Mutating an antibody Fv against a bacterial ascorbate transporter subunit

The target was the bacterial PTS system ascorbate-specific transporter subunits IICB, possibly a single domain of it: MVNVLCVCAVGVGSSLMLKMNAEKVLQSKGFEVHAENTNVTGAGGMSCDILVTTPDVYGNIRNCTAKHVILMENMVSKRELDEKISAIVGEL

The starting Fv was: VH: EVQLVESGGGLVQPGGSLRLSCAASGYDFSRFPINWVRQAPGKGLEWVGWILADPPATTYAADFKRRFTFSLDTSKSTAYLQMNSLRAEDTAVYYCAKPADSDGPSVLALAVWGQGTLVTVSS VL: DIQMTQSPSSLSASVGDRVTITCSASQDISSFLNWYQQKPGKAPKVLIYFADNLESGVPSRFSGSGSGTDFTLTISSLQPEDFATYYCQQSLSSPRTFGQGTKVEIK

The two are predicted to dock like this:
């Protein structure tokens, strides 16, 4: 089970897309996945295997413990997420 | 008070090199990206890229990734823009800027800017 | 890359006028759009973030609207200090891209 937390600065729309893409990418690589999306405040004090967010948001997330941090340049790009997850799959 | 101060601009010949500095103060330097934005005289704003210290990450707009290099000195809270193979079209005011320290959507905008430093590339 | 197109490129207006500036994105950017004001010799200043949120300290005569591809900045009653150049900027993806700017001049 790979636990993924997806964090966006605003509402459910973009973080939900990020969650859906993370699920699809990890499932396609053979992992059992539990993914959640939340805002910056909701991410505080949580733990996950993978935190997916953006460079501008990351510094505002407090006390989130993640084994891996993925910083996205285009939040809706499944291709970008696939590339970045592929770089860490050997450690999952 | 959060501040960004650029320096290192000046006159340089085509093909030359120049390093700009962005001295930051008043916040946790390592947690927020430093953006570089330039503006040619009488023209609009152009994003050059950003750099983050922790985790280490850089992104360049495509036109710059071969000639421009970002770096940091976290002990001095300073970001650097190394510019090589300068061309006349690189003449611009260069700004550094950072996002807001916010848990809401204001983080999406560049809330803090330096005063800019002028780079002139002329033979 | 996401292209941002502003209209008009410039306009002349009188104090008290209602001013409207538009910004169009080459693809859907949801509400990931910011507005900046820049006065000559100064760095840009945030006015509006995430399409319609007013930055702290910005007068309430400024407002933003829109989502998807079409966005509007409105100044309800133009003041002398509002003569400046205005830029939209998308923050959905890198590279971050700006509109070409709209210069607001005194008539």
């Amino acid at each position: 089970m790979v636990n993924v937390l997806c964090v966006c600065a605003v509402g459910v729309g973009s973080s939900l897309m990020l969650k859906m893409n993370a699920e699809k990418v990890l499932q396609s690589k053979g992992f059992e996945v539990h993914a959640e999306n939340t805002n910056v405040t909701g991410a505080g004090g949580m733990s996950c295997d993978i935190l997916v967010t953006t460079p501008d948001v990351y510094g505002n997330i407090r006390n989130c413990t993640a084994k891996h941090v993925i910083l996205m340049e285009n939040m809706v790009s499944k291709r970008e997420l696939d590339e970045k997850i592929s770089a860490i799959v050997g450690e999952l | 008070e959060v501040q960004l101060v650029e320096s290192g601009g000046g006159l340089v010949q085509p093909g030359g090199s120049l390093r700009l500095s962005c001295a930051a103060s008043g916040y946790d330097f390592s947690r927020f990206p430093i953006n570089w934005v330039r503006q040619a005289p009488g023209k609009g704003l152009e994003w050059v890229g950003w750099i983050l210290a922790d985790p280490p990450a850089t992104t360049y707009a495509a036109d710059f990734k071969r000639r421009f290099t970002f770096s940091l000195d976290t002990s001095k809270s300073t970001a650097y823009l190394q510019m090589n193979s300068l061309r006349a079209e690189d003449t611009a005011v260069y700004y550094c800027a950072k996002p807001a320290d916010s848990d809401g959507p204001s983080v999406l905008a560049l809330a803090v800017w330096g005063q800019g430093t002028l780079v002139t590339v002329s033979s | 890359d996401i292209q941002m197109t502003q209209s008009p490129s410039s306009l002349s207006a009188s104090v008290g006028d209602r001013v409207t500036i538009t910004c169009s994105a080459s693809q859907d950017i949801s509400s990931f759009l910011n507005w900046y004001q820049q006065k000559p010799g100064k760095a840009p200043k945030v006015l509006i973030y995430f399409a319609d949120n007013l930055e702290s300290g910005v007068p309430s005569r400024f407002s933003g609207s829109g989502s998807g591809t079409d966005f509007t900045l409105t100044i309800s009653s133009l003041q002398p200090e509002d003569f400046a150049t205005y830029y939209c900027q998308q923050s959905l993806s890198s590279p971050r891209t700006f509109g070409q700017g709209t210069k607001v001049e005194i008539k």

Numbering is sequential along each chain. H: and L: mark the antibody's heavy and light chains, and residues without a prefix belong to the target. All structures and binding effects here were computed, and only experiments could confirm them.

The site spanned several target loops and neighboring helices. H:Pro33 and H:Trp50 lay against Pro55 and Asp56, while L:Arg96 formed a salt bridge with Asp56. Glu73 took hydrogen bonds from H:Trp50, H:Thr59 and L:Ser94. CDR-H1 covered Gly59 and Asn60, and CDR-H3 reached Ala9, Val10, Val40 and Thr41. Each variant was built from and compared with the template, the best design up to that point.

(1) H:F32L with L:S94R ranked far lower. H:Phe32 had rested on Gly59 and Asn60, and L:Ser94 had hydrogen-bonded to Glu73 through both backbone and side chain. The variant could not be placed reliably. Arginine complements glutamate in charge but may have been too long here, although the leucine could also have been responsible.

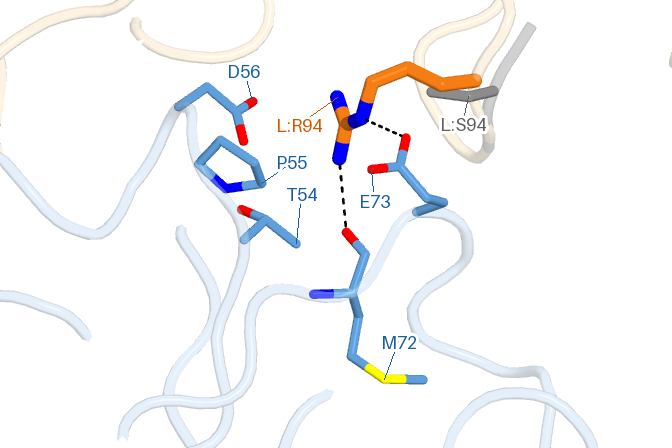
L:S94R near target Pro55, Asp56 and Glu73, with the old side chain gray, the new one orange and target residues blue. Dashes in these pictures mark polar contacts in a single prediction; the text counts only contacts that most of the models share.

(2) H:P33R and L:F32Y together came out far behind in the prediction. H:Pro33 had nestled against Pro55 and Asp56, whereas L:Phe32 only grazed Val10 and Ser14. No dependable binding mode emerged. Replacing a compact, central proline with arginine seemed the larger disturbance, but the added tyrosine hydroxyl was not tested separately.

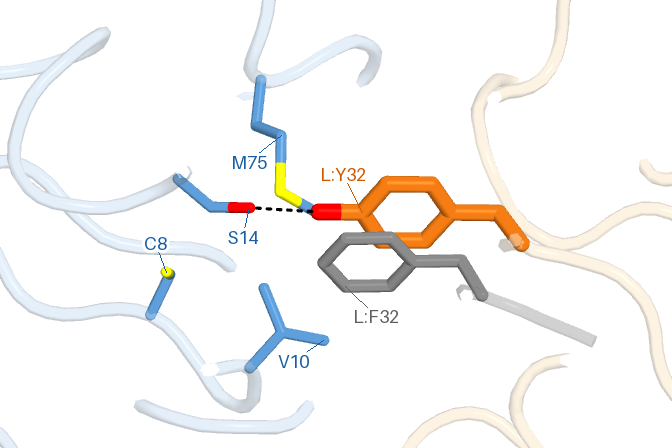
L:F32Y beside target Val10, Ser14 and Met75.

(3) H:P105D was predicted to destabilize the complex. Aspartate kept proline's contact with Val10, and H:Ala100 gained a backbone hydrogen bond to Asn60. However, H:Asp103 lost its packing on Val40, as did H:Val107 on Asp56. A carboxylate probably suited the nonpolar valine poorly, and removing the proline ring may have loosened CDR-H3.

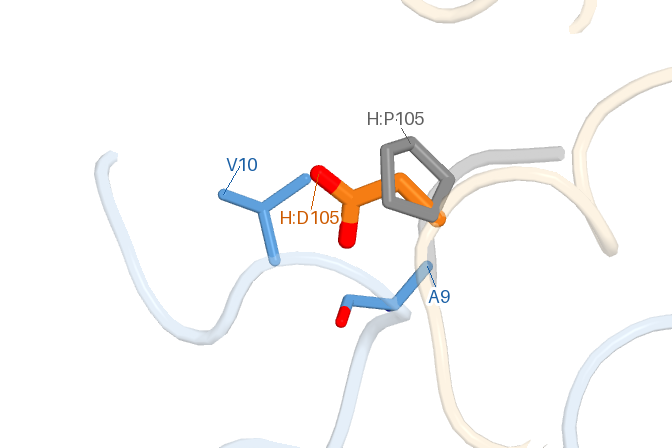
H:P105D with target Ala9 and Val10.

(4) H:G104V plus L:S94N ranked lower. Valine, like glycine, merely brushed Ala9. Asparagine preserved the backbone bond and packing with Glu73 but lacked serine's side-chain hydrogen bond. H:Trp50 also lost its hold on Glu73, and H:Val107 its packing on Asp56. The thinner network around Glu73 was a plausible cause, though neither mutation was isolated.

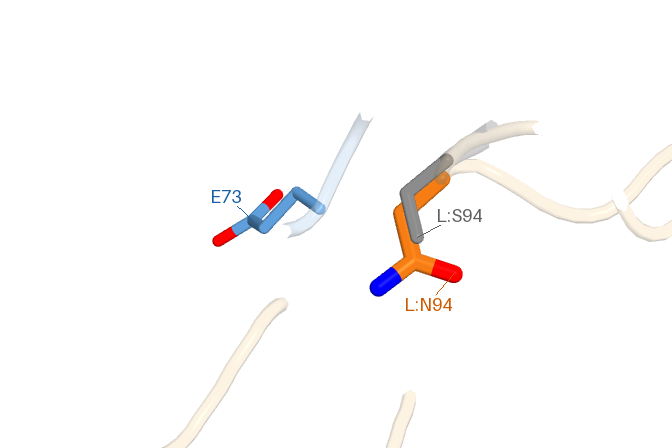
L:S94N next to target Glu73.

(5) Combining H:P105G and L:S93H left the variant behind in the prediction. Proline's packing on Val10 and serine's on Asn74 both faded to marginal contacts. New backbone hydrogen bonds, from H:Ala100 to Asn60 and L:Ser94 to Asn74, apparently did not offset this, and H:Trp50 again disengaged from Glu73.

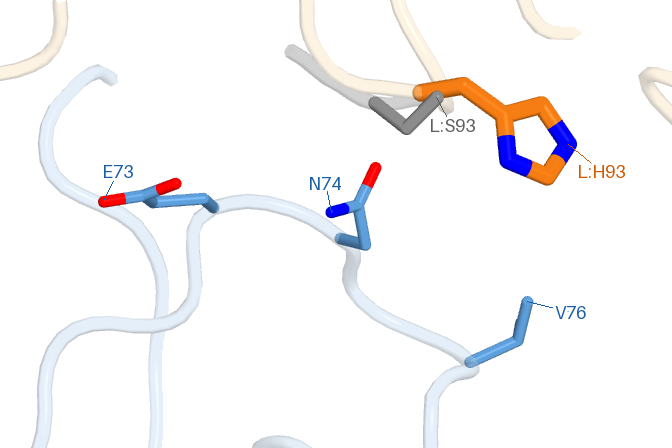
L:S93H with target Glu73, Asn74 and Val76.

(6) H:D54E with H:G104R ranked higher and became the template. Before and after, H:54 only skimmed Tyr58 and H:104 only skimmed Ala9, while H:Val107 ceased packing on Asp56. The contacts did not explain the gain, and it could not be assigned to either mutation.

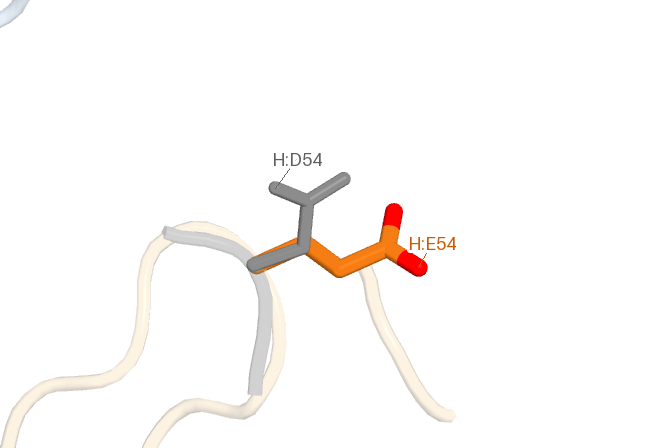
H:D54E, with no target residue close enough to be drawn.

(7) H:L52E and H:L108F were predicted to destabilize the complex severely. The leucines had lain against Pro55 and Ala9, respectively, and the variant had no trustworthy placement. A charge against the proline ring, an oversized aromatic beside the alanine, or both could have spoiled the fit.

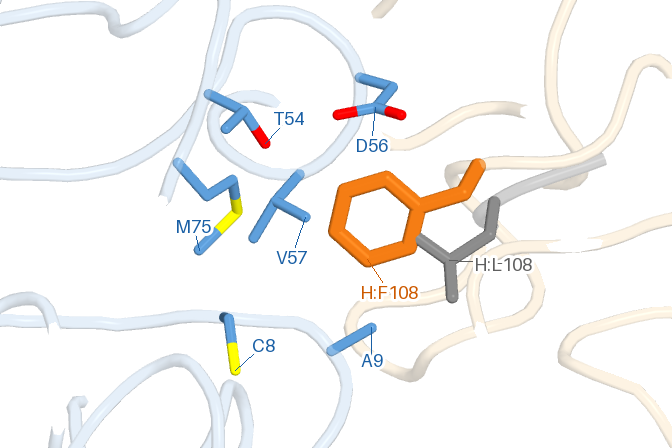
H:L108F overlaid on the template's pose, near target Ala9, Asp56, Val57 and Met75.

(8) H:F32H came out ahead in the prediction and was carried forward. Phenylalanine had covered Gly59 and Asn60, whereas histidine packed on Gly59 alone. Its smaller, more polar ring may have suited this stretch of backbone and amide groups better, though no new hydrogen bond appeared.

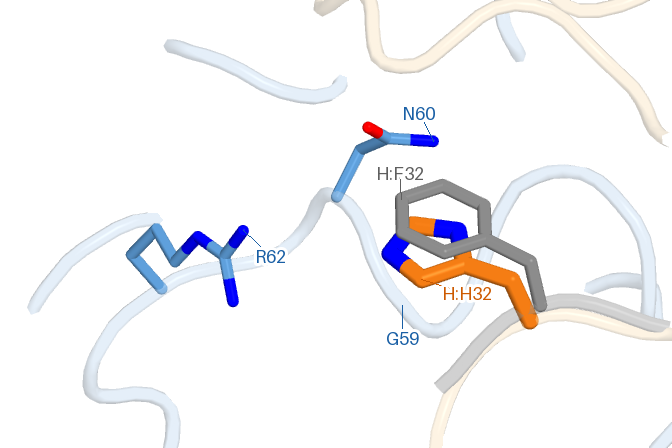
H:F32H beside target Gly59, Asn60 and Arg62.

(9) H:S30N together with H:A100P was predicted to stabilize the complex, and both entered the template. H:30 made no lasting target contact as either residue, and H:100 stayed at the fringe of Asn60. Proline might have stiffened CDR-H3 in a useful shape, but the contacts offered no explanation and the asparagine may have contributed.

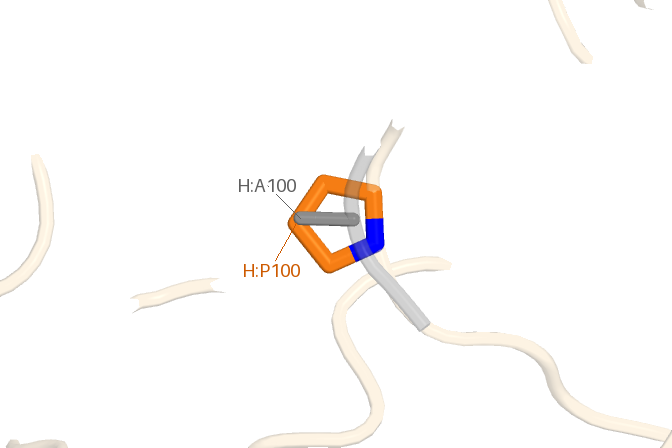
H:A100P, with no target residue within drawing range.

(10) H:L52F plus H:P99L ranked much lower. H:Leu52 had sat on Pro55 and H:Pro99 on Asp56, but the variant's orientation was uncertain. Both replacements were nonpolar and larger, suggesting crowding at one position or both, or a lost proline constraint on the loop.

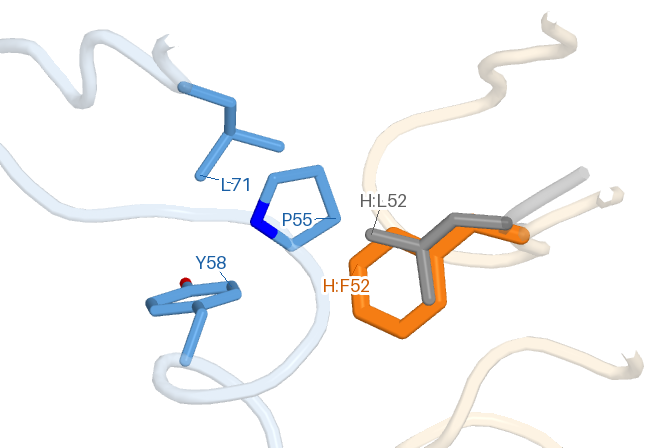
H:L52F with target Pro55, Tyr58 and Leu71.

(11) H:S102E fell far behind in the prediction. The backbone hydrogen bond to Asn60 survived, so the contacts did not account for the drop. One possibility was repulsion within CDR-H3, where the glutamate sat between H:Asp101 and H:Asp103.

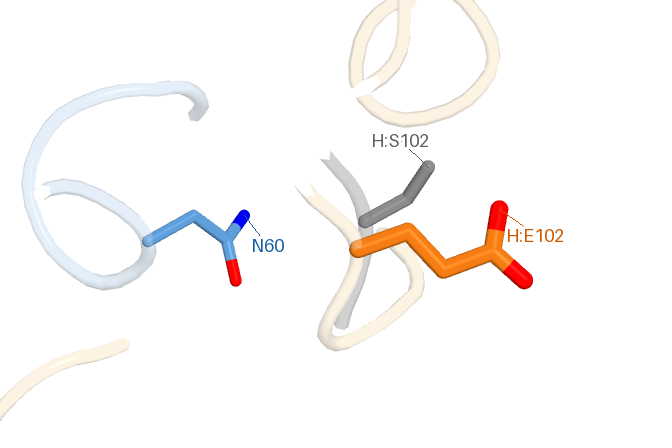
H:S102E next to target Asn60.

(12) H:V107G was predicted to destabilize the complex strongly. Valine had lightly touched Ala9, Asp56, Val57 and Asn60. Glycine kept only the faint Ala9 contact, and H:Leu108 now packed on Asp56. Valine had probably filled space and supported the loop despite its weak individual contacts.

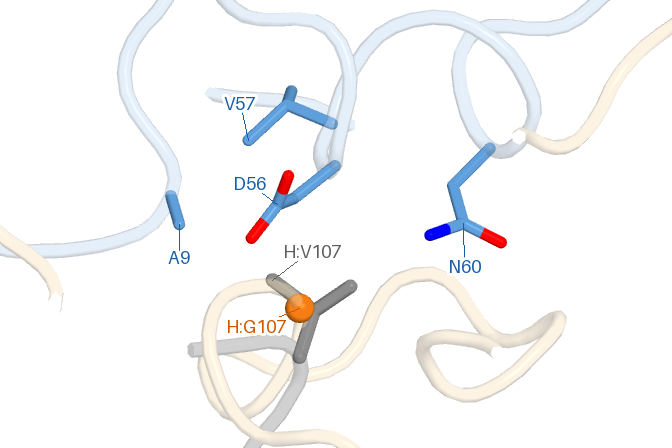
H:V107G among target Ala9, Asp56, Val57 and Asn60.

(13) H:D101Q with H:V107H ranked far lower. Glutamine retained aspartate's glancing contact with Asn60 and added another with Arg62. Histidine held none of valine's contacts steadily, and H:Leu108 again settled against Asp56. The resemblance to variant 12 pointed toward the loss of valine, although removing the H:101 charge could also have mattered.

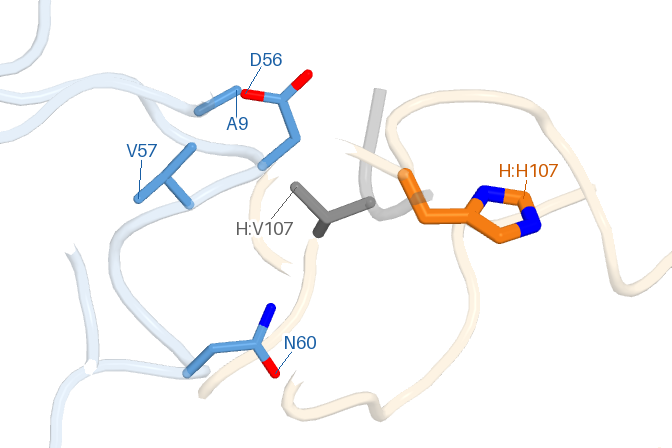
H:V107H with target Ala9, Asp56, Val57 and Asn60.

(14) L:R96S came out far behind in the prediction. Arginine had supplied the salt bridge to Asp56, and with serine the Fv found no convincing position on the target. A short, neutral side chain presumably left this enclosed carboxylate without a charge partner.

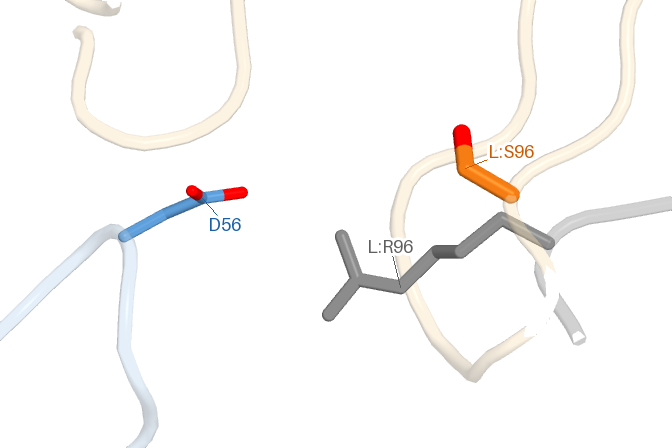
L:R96S and target Asp56.

(15) H:W50V ranked lower. Tryptophan had spanned Pro55, Asp56 and Glu73 and hydrogen-bonded to the last, whereas valine made no consistent contact. H:Val107 regained its packing on Asp56, but this apparently could not replace the indole's broad surface and hydrogen-bond donor.

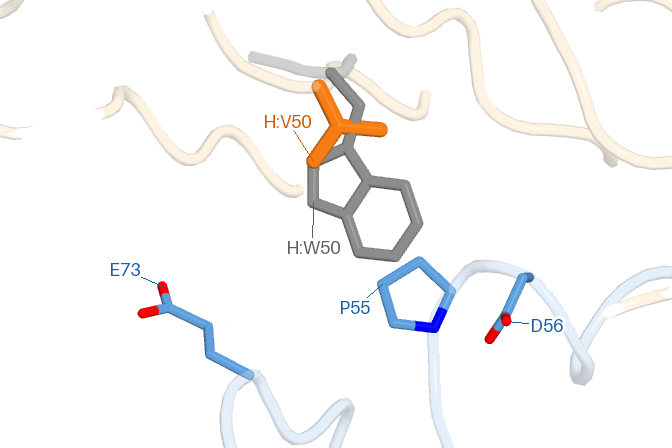
H:W50V near target Pro55, Asp56 and Glu73.

(16) L:S91F was predicted to destabilize the complex markedly. The ring made no more contact with Met75 than serine's slight touch. Elsewhere, H:Leu108 gained packing on Val10 while H:Leu52 came off Pro55, suggesting that the added bulk displaced neighboring loops.

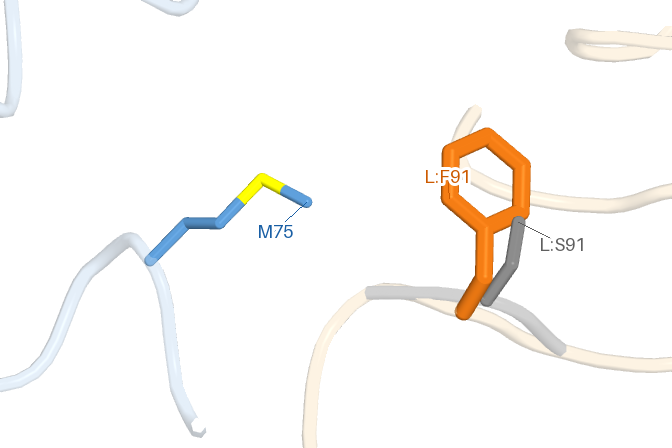
L:S91F beside target Met75.

(17) H:H32F came out behind in the prediction. This reversal restored packing on Asn60 alongside Gly59, and H:Asp101 gained a salt bridge with Arg62. The extra contacts did not explain the decline, but the result agreed with variant 8 in favoring histidine.

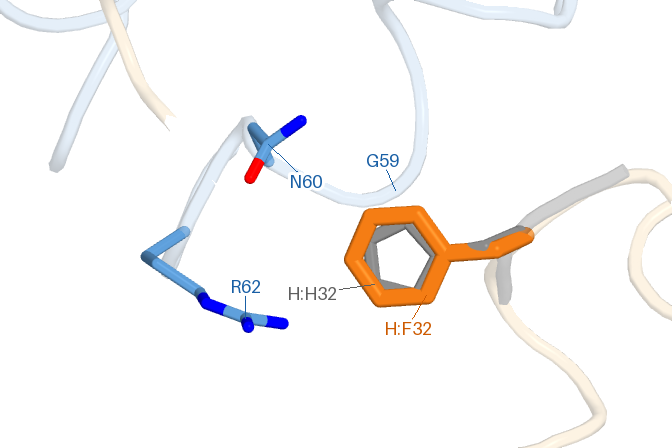
H:H32F with target Gly59, Asn60 and Arg62.

(18) H:D103W and H:R104F together ranked much lower. Aspartate had packed on Val40 and hydrogen-bonded to Thr41, while arginine lay at the edge of Ala9. The modelled complex lost any well-defined arrangement. Two aromatics may have crowded the loop tip while removing its polar anchor, though their separate effects were unknown.

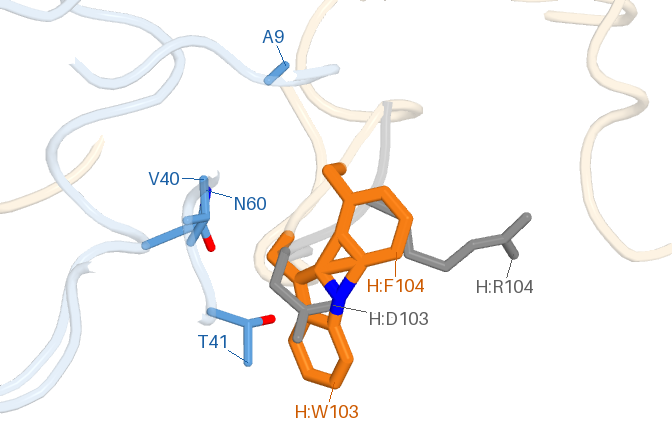
H:D103W and H:R104F with target Ala9, Val40, Thr41 and Asn60.

The best design overall was variant 9, carrying H:S30N, H:F32H, H:D54E, H:A100P and H:G104R: VH: EVQLVESGGGLVQPGGSLRLSCAASGYDFNRHPINWVRQAPGKGLEWVGWILAEPPATTYAADFKRRFTFSLDTSKSTAYLQMNSLRAEDTAVYYCAKPPDSDRPSVLALAVWGQGTLVTVSS VL: DIQMTQSPSSLSASVGDRVTITCSASQDISSFLNWYQQKPGKAPKVLIYFADNLESGVPSRFSGSGSGTDFTLTISSLQPEDFATYYCQQSLSSPRTFGQGTKVEIK

It ranked far higher than the start and had a confidently predicted interface. The light chain was unchanged in sequence, although L:Phe32 now packed on Ser14 and Met75, and L:Leu92 on Met75 and Val76.

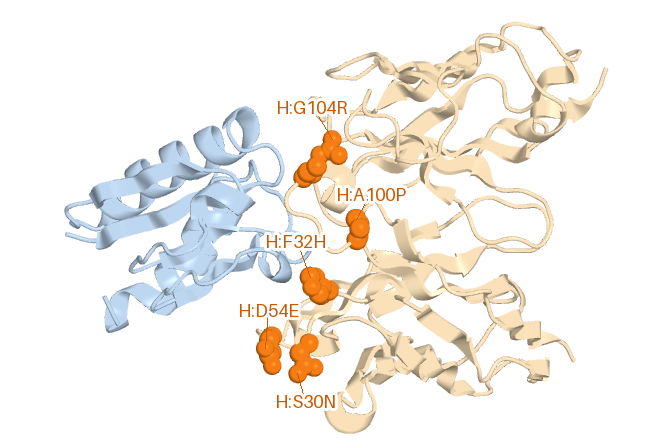
The final complex, with the target pale blue, the binder pale orange and side chains that differ from the start as orange spheres.

The predictions favored a binder built around Pro55, Asp56 and Glu73, with a long cation at L:96 for Asp56 and a broad, hydrogen-bonding aromatic at H:50. Paired mutations gave less direct support for a small hydroxyl at L:94, prolines at H:33 and H:99, and leucines at H:52 and H:108. Around this core, the preferred residues were histidine at H:32 over Gly59, proline at H:105 against Val10 and a compact hydrophobe at H:107. Aspartate at H:103, facing Thr41, was also retained.

The computed results argued against bulk at L:91, added negative charge at H:102 or H:105, and shrinking H:50, H:107 or L:96. They favored keeping the central contacts intact and varying the periphery, where additional contacts alone did not ensure a higher rank.